Student: The target is an ester cyclase from the Asgard group, possibly just one domain of it.

Target sequence: MTLKAGDELKQRNEEIGRRWFLEMWSKPDLALADDLIDKDYNPSWVSIDAVGPDQIKHEIEYFRSVFPDLKYEIVDLIGSEEKVWIRYKGKATHRGNAWGFEPTLKEFEYEGATILYISPEGKVVDRWGAFCFYDMFTELGLVPPFWELSKHFGKGGEN

Starting minibinder: SDESFSELASKLQDAMKNIKNPKEVLRLLEKLTEKYEEIIDSDSDSDSEATQDASRQLLALAFEFFGNPNLGGDFPLAAAFVKALRLLAFK

The two are predicted to dock like this:
Amino acid sequence: MTLKAGDELKQRNEEIGRRWFLEMWSKPDLALADDLIDKDYNPSWVSIDAVGPDQIKHEIEYFRSVFPDLKYEIVDLIGSEEKVWIRYKGKATHRGNAWGFEPTLKEFEYEGATILYISPEGKVVDRWGAFCFYDMFTELGLVPPFWELSKHFGKGGEN
Amino acid sequence: SDESFSELASKLQDAMKNIKNPKEVLRLLEKLTEKYEEIIDSDSDSDSEATQDASRQLLALAFEFFGNPNLGGDFPLAAAFVKALRLLAFK
Repeated sequence: MTLKAGDELKQRNEEIGRRWFLEMWSKPDLALADDLIDKDYNPSWVSIDAVGPDQIKHEIEYFRSVFPDLKYEIVDLIGSEEKVWIRYKGKATHRGNAWGFEPTLKEFEYEGATILYISPEGKVVDRWGAFCFYDMFTELGLVPPFWELSKHFGKGGEN
Repeated sequence: SDESFSELASKLQDAMKNIKNPKEVLRLLEKLTEKYEEIIDSDSDSDSEATQDASRQLLALAFEFFGNPNLGGDFPLAAAFVKALRLLAFK
């Protein structure tokens, strides 16, 4: 017998990460949030007025109201006894106007990274992520590249 | 009475330091955007010192916002910032 308890937790947490992106977000399967997410889940950066599984359900509904065909792929994934790191790629088409922009109808891709922190009971209790929303808006043609913004005010007489 | 662009920018910067109240951040950003629009609309050449100063402050706020993953991870706030930056970029 070679499987250790730590290896079982790692495998469980990696499976949670796969289901988070490939099922809950991508199918989508909002009911899965009730299975994966702790009732007190409330990451500090999120303005959505909900806690626990409902926070994620509302977040997914908001994203999909703008990107109804959103799908995620996992580029890399590694778990430990208490968390899973996920590097992902998202693919979508800008079809909704919930952000207050006319839909561009552009297909685009974006990449990011997420850590899901997971309790001993196998529930996601916190999330951290690195994602550049500005680059997404640039890809959609809604703003110029961030480093080019200064060109619009720097030299007297030019716009 | 109307707050100046710089007063609104300072309040927004303070609110962004600890995003405990994202609705207040959004409210301040919307007011700042309206004031910015007033400034650029009153500037026939779009290169006045007032426009340049306001643009620099807006850009500094955007660097602070988008450079912080915890702060910039909120879609409604990110979209509202992009609306303001479009005034800077495409006016």

All structures and changes in binding here are computed predictions, not measurements.

The first candidate changes the binder's A to V at position 78 and V to L at position 82. What happens?

Tutor: Predicted binding is much weaker. In the binder's fourth helix, A78 rests against target F133, and V82 against F101, F137 and V143. With both enlarged, the model cannot place the binder reliably. Crowding is plausible, but neither mutation can be singled out.

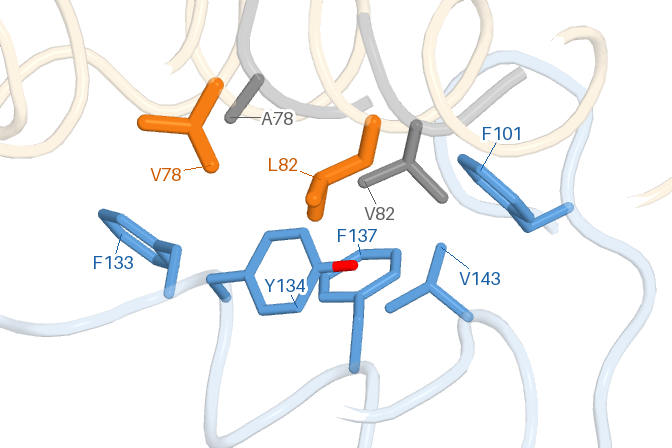
Binder mutations A78V and V82L near target F101, F133 and F137, with old side chains gray, new ones orange and target residues blue. Dashes in these pictures mark polar contacts in a single prediction; the text follows the consensus of the predictions, so the two can differ.

Student: What about Q to Y at position 52, S to I at 55 and A to L at 78?

Tutor: Again predicted binding is much weaker, with no trustworthy arrangement to inspect. Originally Q52 grazes target F153 and S55 lies against it, both from the third helix. Both candidates enlarge A78, hinting at little room beside target F133, though other mutations accompany it each time.

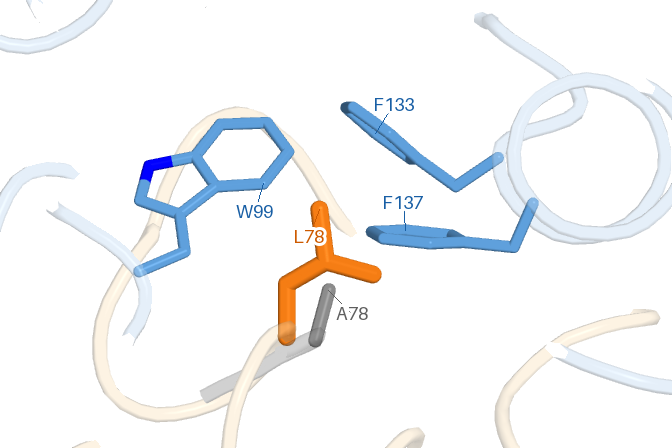
Binder A78L with target W99, F133 and F137.

Student: And A to M at position 79 alone?

Tutor: That weakens predicted binding. Alanine in this fourth-helix position touches target W99, while methionine also reaches Y62 and F137. Methionine generally suits aromatic neighbors, so I infer that its size is the difficulty.

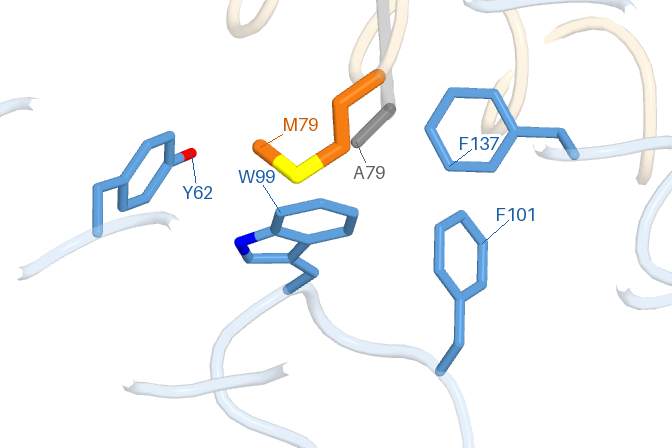
Binder A79M with target Y62, W99 and F137.

Student: How does D to G at position 74 fare?

Tutor: Predicted binding is stronger, making this the best design so far. The loop aspartate hydrogen-bonds to target S47 and its backbone. Glycine gives that up and only brushes W45 and F133, while binder N70 gains contact with target W128. Perhaps glycine lets the loop settle differently, or avoids placing a charge near aromatic rings.

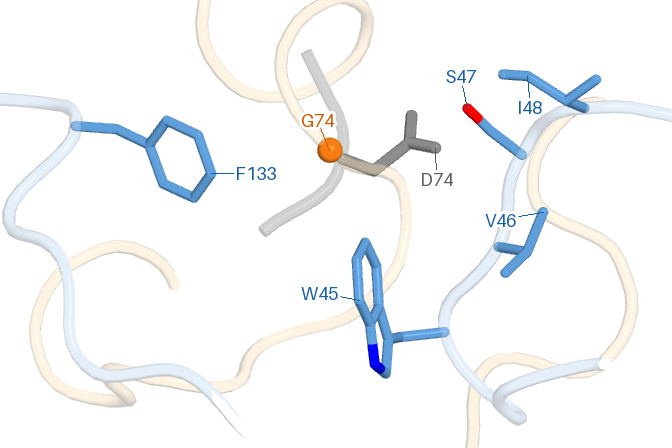
Binder D74G with target W45, S47 and F133.

Student: With G74 kept, what about S to M at position 55 and A to V at 89?

Tutor: The pair gives weaker predicted binding. M55 meets target F153, as serine does. V89, in the fourth helix, still touches target P144 and H152 but loses alanine's backbone hydrogen bond to H152. Binder R56, L85 and F90 also lose contacts with target F153, L149 and P144 respectively, suggesting that added bulk displaces this edge.

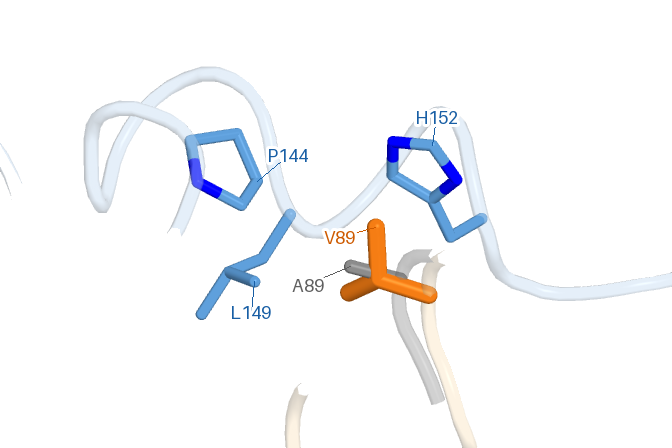
Binder A89V with target P144, L149 and H152.

Student: Next come P to G at position 22, G to S at 73 and F to L at 75.

Tutor: Predicted binding strengthens, and all three join the best design so far. Position 22 in the second helix and 73 in the loop trade contacts with target S47 for glancing ones with W45 and F133 respectively. L75, in the fourth helix, keeps phenylalanine's contacts with target Y62, F63, W99 and F133, and swaps M136 for F137. Binder K20 gains a hydrogen bond to the backbone of target N42. Leucine may fit this aromatic pocket more comfortably, but the credit belongs to the set.

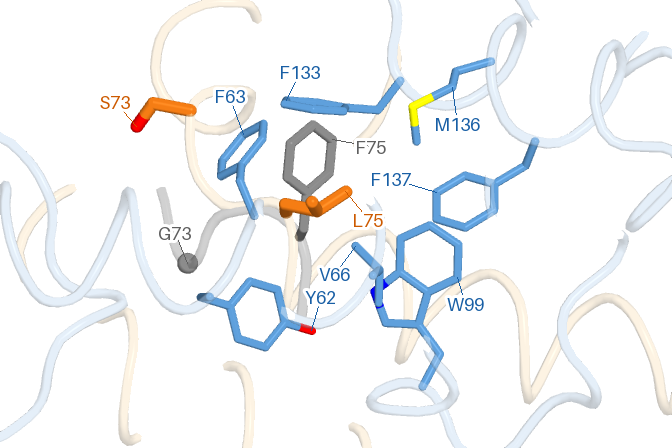
Binder F75L and G73S with target Y62, F63, W99, F133 and F137.

Student: What does P to V at position 69 do to that design?

Tutor: Binding is predicted to be weaker. The loop proline hardly reaches target G129, whereas valine lies against W128 and A130. However, binder K20 loses its bond to target N42. Proline's rigid backbone may be worth more to the loop than the added contact.

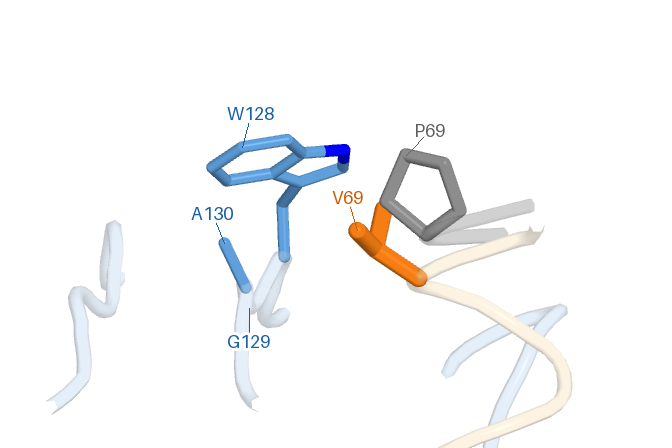
Binder P69V with target W128, G129 and A130.

Student: And V to L at position 82, this time by itself?

Tutor: Predicted binding is about the same, so valine stays. Leucine keeps target F101 and F137, leaves V143 and adds W99 and L142, while binder K83 loses its contacts with target W99 and F101. This patch seems to accept either hydrophobic side chain. That casts suspicion on position 78 in the first candidate, although the surrounding design differs.

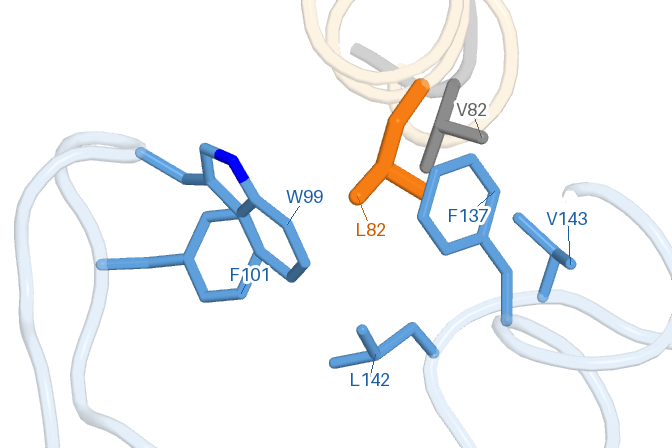
Binder V82L with target W99, F101, F137, L142 and V143.

Student: What about Q to D at position 13, F to I at 63 and L to I at 88?

Tutor: Together they make predicted binding much weaker. Position 13 has no lasting target contact either way. I63 still meets target F146, but neighboring binder A62 no longer does. Position 88 goes from skimming target L149 and H152 to resting on H152 and F153. These shifts hardly explain so large a drop. All three sit in helices, where the replacements are generally less favorable, so the binder's own structure may suffer.

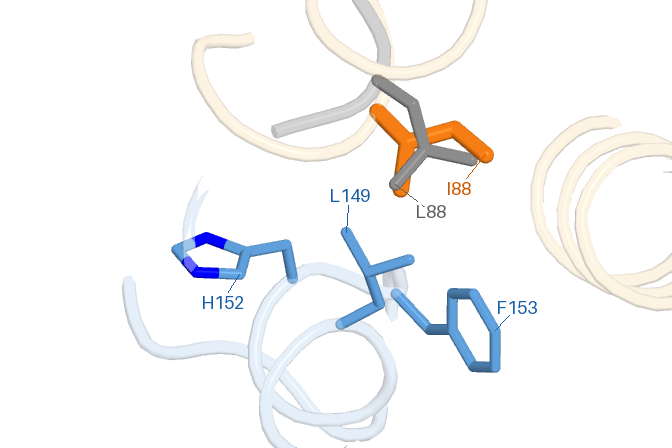
Binder L88I with target L149, H152 and F153.

Student: Suppose we change L to H at position 26 and D to N at 47?

Tutor: Predicted binding is stronger, and both carry forward into the best design so far. Unlike leucine, H26 in the second helix reaches target S47, a polar neighbor that may suit histidine. The binder's loop position 47 stays off the interface. Binder I19 gains a backbone hydrogen bond with target W45, K23 a contact with target S47, and N70 a hydrogen bond to target S44. Tighter engagement of that target loop could explain the gain, though the mutations are not separated.

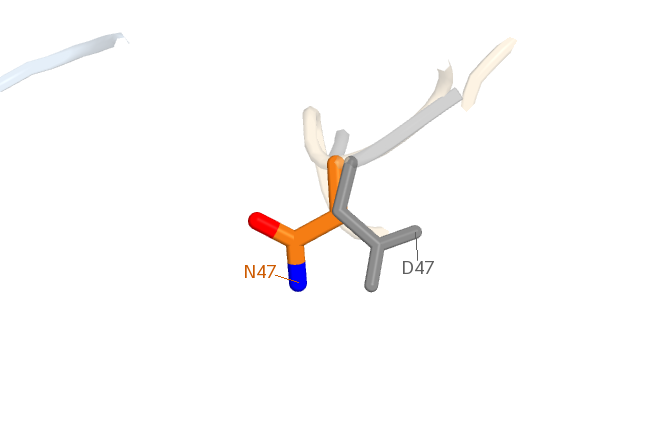
Binder D47N, with no target residue close enough to be drawn.

Student: How about M to V at position 16 and K to R at 23?

Tutor: The result is weaker predicted binding. Position 16, in the first helix, loses a faint contact with target W45. R23 keeps lysine's salt bridge to target D49 and adds hydrogen bonds to N42, V46, I48 and A50. Yet binder I19 and K20 lose their bonds to target W45 and N42. The loop contacts seem to be rearranged rather than reinforced.

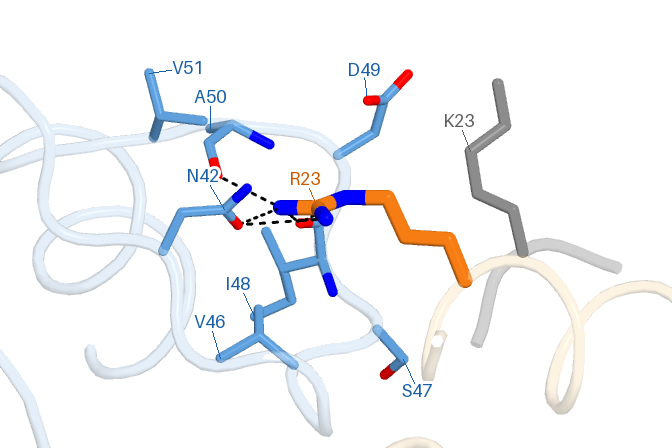
Binder K23R with target N42, V46, I48, D49 and A50.

Student: And N to L at position 70 with A to L at 79?

Tutor: Predicted binding becomes much weaker. The loop's N70 hydrogen-bonds to target S44 and the backbone of G129, whereas leucine keeps only the contact with W128. L79 adds target Y62 and F101 to alanine's W99 and F137. Lost polar bonds and crowding could both contribute, the latter echoing methionine at 79.

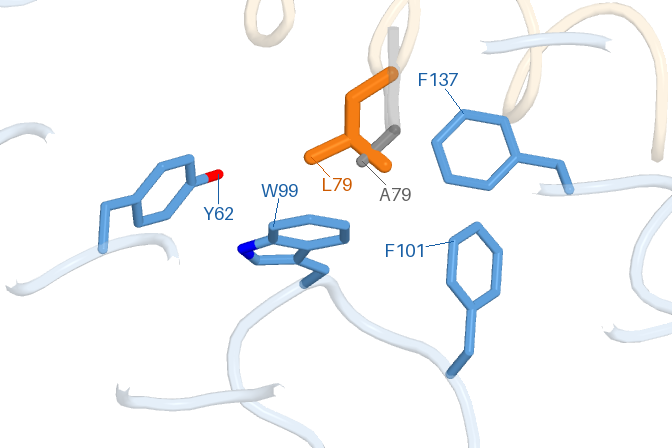
Binder A79L with target Y62, W99, F101 and F137.

Student: What follows from S to P at position 44, N to Q at 70 and G to D at 74?

Tutor: This candidate is predicted to bind more weakly. Binder position 44 remains away from the target. Q70 exchanges the bonds to target S44 and G129 for one to W128. D74 restores its bonds to target S47, while binder I19 and K20 lose theirs to target W45 and N42. That fits the earlier preference for glycine without isolating it.

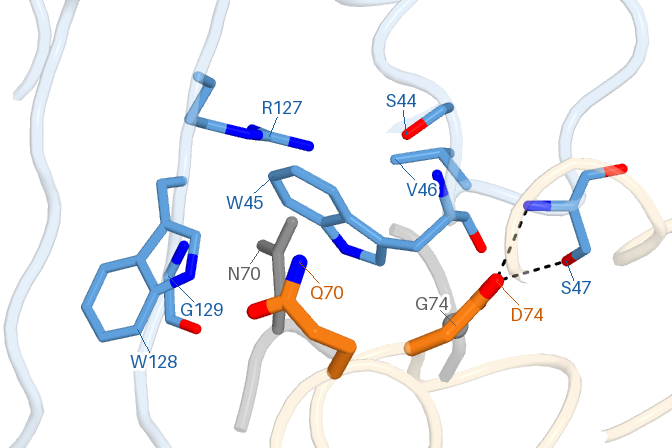
Binder N70Q and G74D with target S44, W45, S47, W128 and G129.

Student: What if N to Q at position 70 comes with L to F at 59 and E to Q at 64?

Tutor: Predicted binding is essentially unchanged, and none is kept. In the third helix, F59 meets target F146, L149 and F153 just as leucine does, and position 64 makes no sustained contact. Q70 again bonds to target W128. Unless its companions compensate, glutamine seems tolerable, perhaps because it remains a hydrogen-bonding amide.

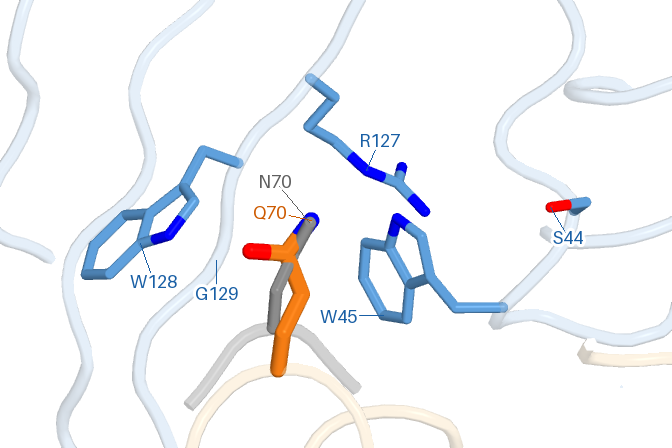
Binder N70Q with target S44, W45, W128 and G129.

Student: And I to R at position 19 with L to M at 71?

Tutor: There is no clear change in predicted binding, so neither carries forward. Both sit in loops. R19 preserves the backbone bond with target W45, which needs no particular side chain, and adds a bond to target S44. M71 only grazes target W45 and F133, where leucine sits closely. Gain and loss may cancel.

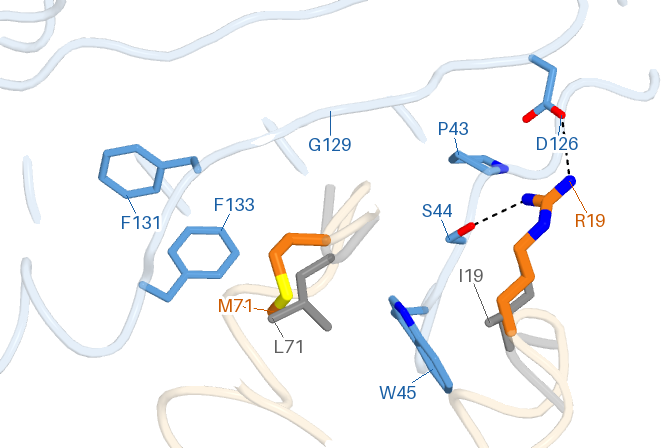
Binder I19R and L71M with target S44, W45 and F133.

Student: What about P to F at position 69, L to R at 71 and L to K at 88?

Tutor: Predicted binding is much weaker. F69 loses proline's light contacts with target W128, G129 and A130. R71 leaves target F133 and scarcely touches W45. K88 bonds to the backbone of target H152 and meets F153, but binder A62 and F66 lose target F146 and F133. Charges near hydrophobic surfaces and a looser loop are plausible causes.

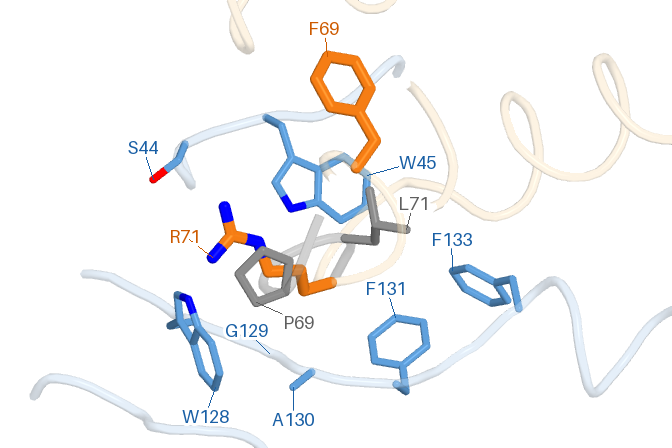
Binder P69F and L71R with target W45, W128, G129 and F133.

Student: Which design is best overall?

Tutor: The one combining P to G at position 22, L to H at 26, D to N at 47, G to S at 73, D to G at 74 and F to L at 75. Its predicted binding is much stronger than the starting design's, with a confidently modelled interface.

Final sequence: SDESFSELASKLQDAMKNIKNGKEVHRLLEKLTEKYEEIIDSDSDSNSEATQDASRQLLALAFEFFGNPNLGSGLPLAAAFVKALRLLAFK

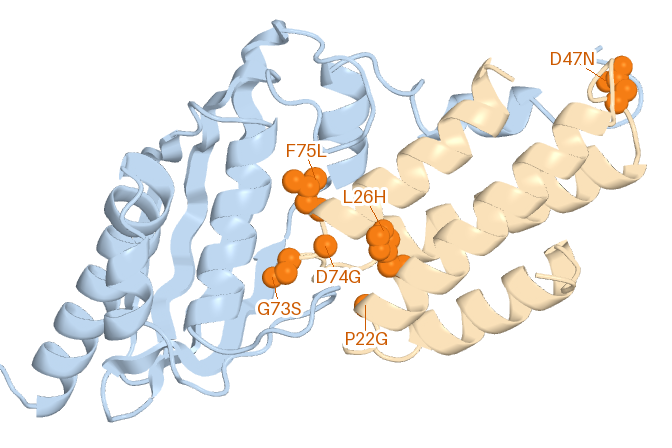
The whole final complex, with the target pale blue, the binder pale orange and side chains that differ from the start as orange spheres.

Student: So what does this target want from a binder?

Tutor: The predictions favor a hydrophobic core of modest side chains. Binder L75 sits among target Y62, F63, W99, F133 and F137, supported by alanines at 78 and 79 and valine or leucine at 82. Hydrophobic binder residues at 59, 63, 66 and 85 cover target Y134, F146, L149 and F153, with a small A89 beside target H152.

Around the target's loop from N42 to D49, they favor polar partners: the binder's backbone at 19, K23 for the salt bridge, H26, an amide at 70 and S73. The binder's own loop fares best with P69, an uncharged residue at 71 and G74.

They disfavor extra bulk at 79, aspartate at 74 and replacing P69. Enlarging 78 or 89 and adding charge at 71 or 88 also look risky, though these appear only in combinations. Extra contacts alone are a poor guide to stronger predicted binding.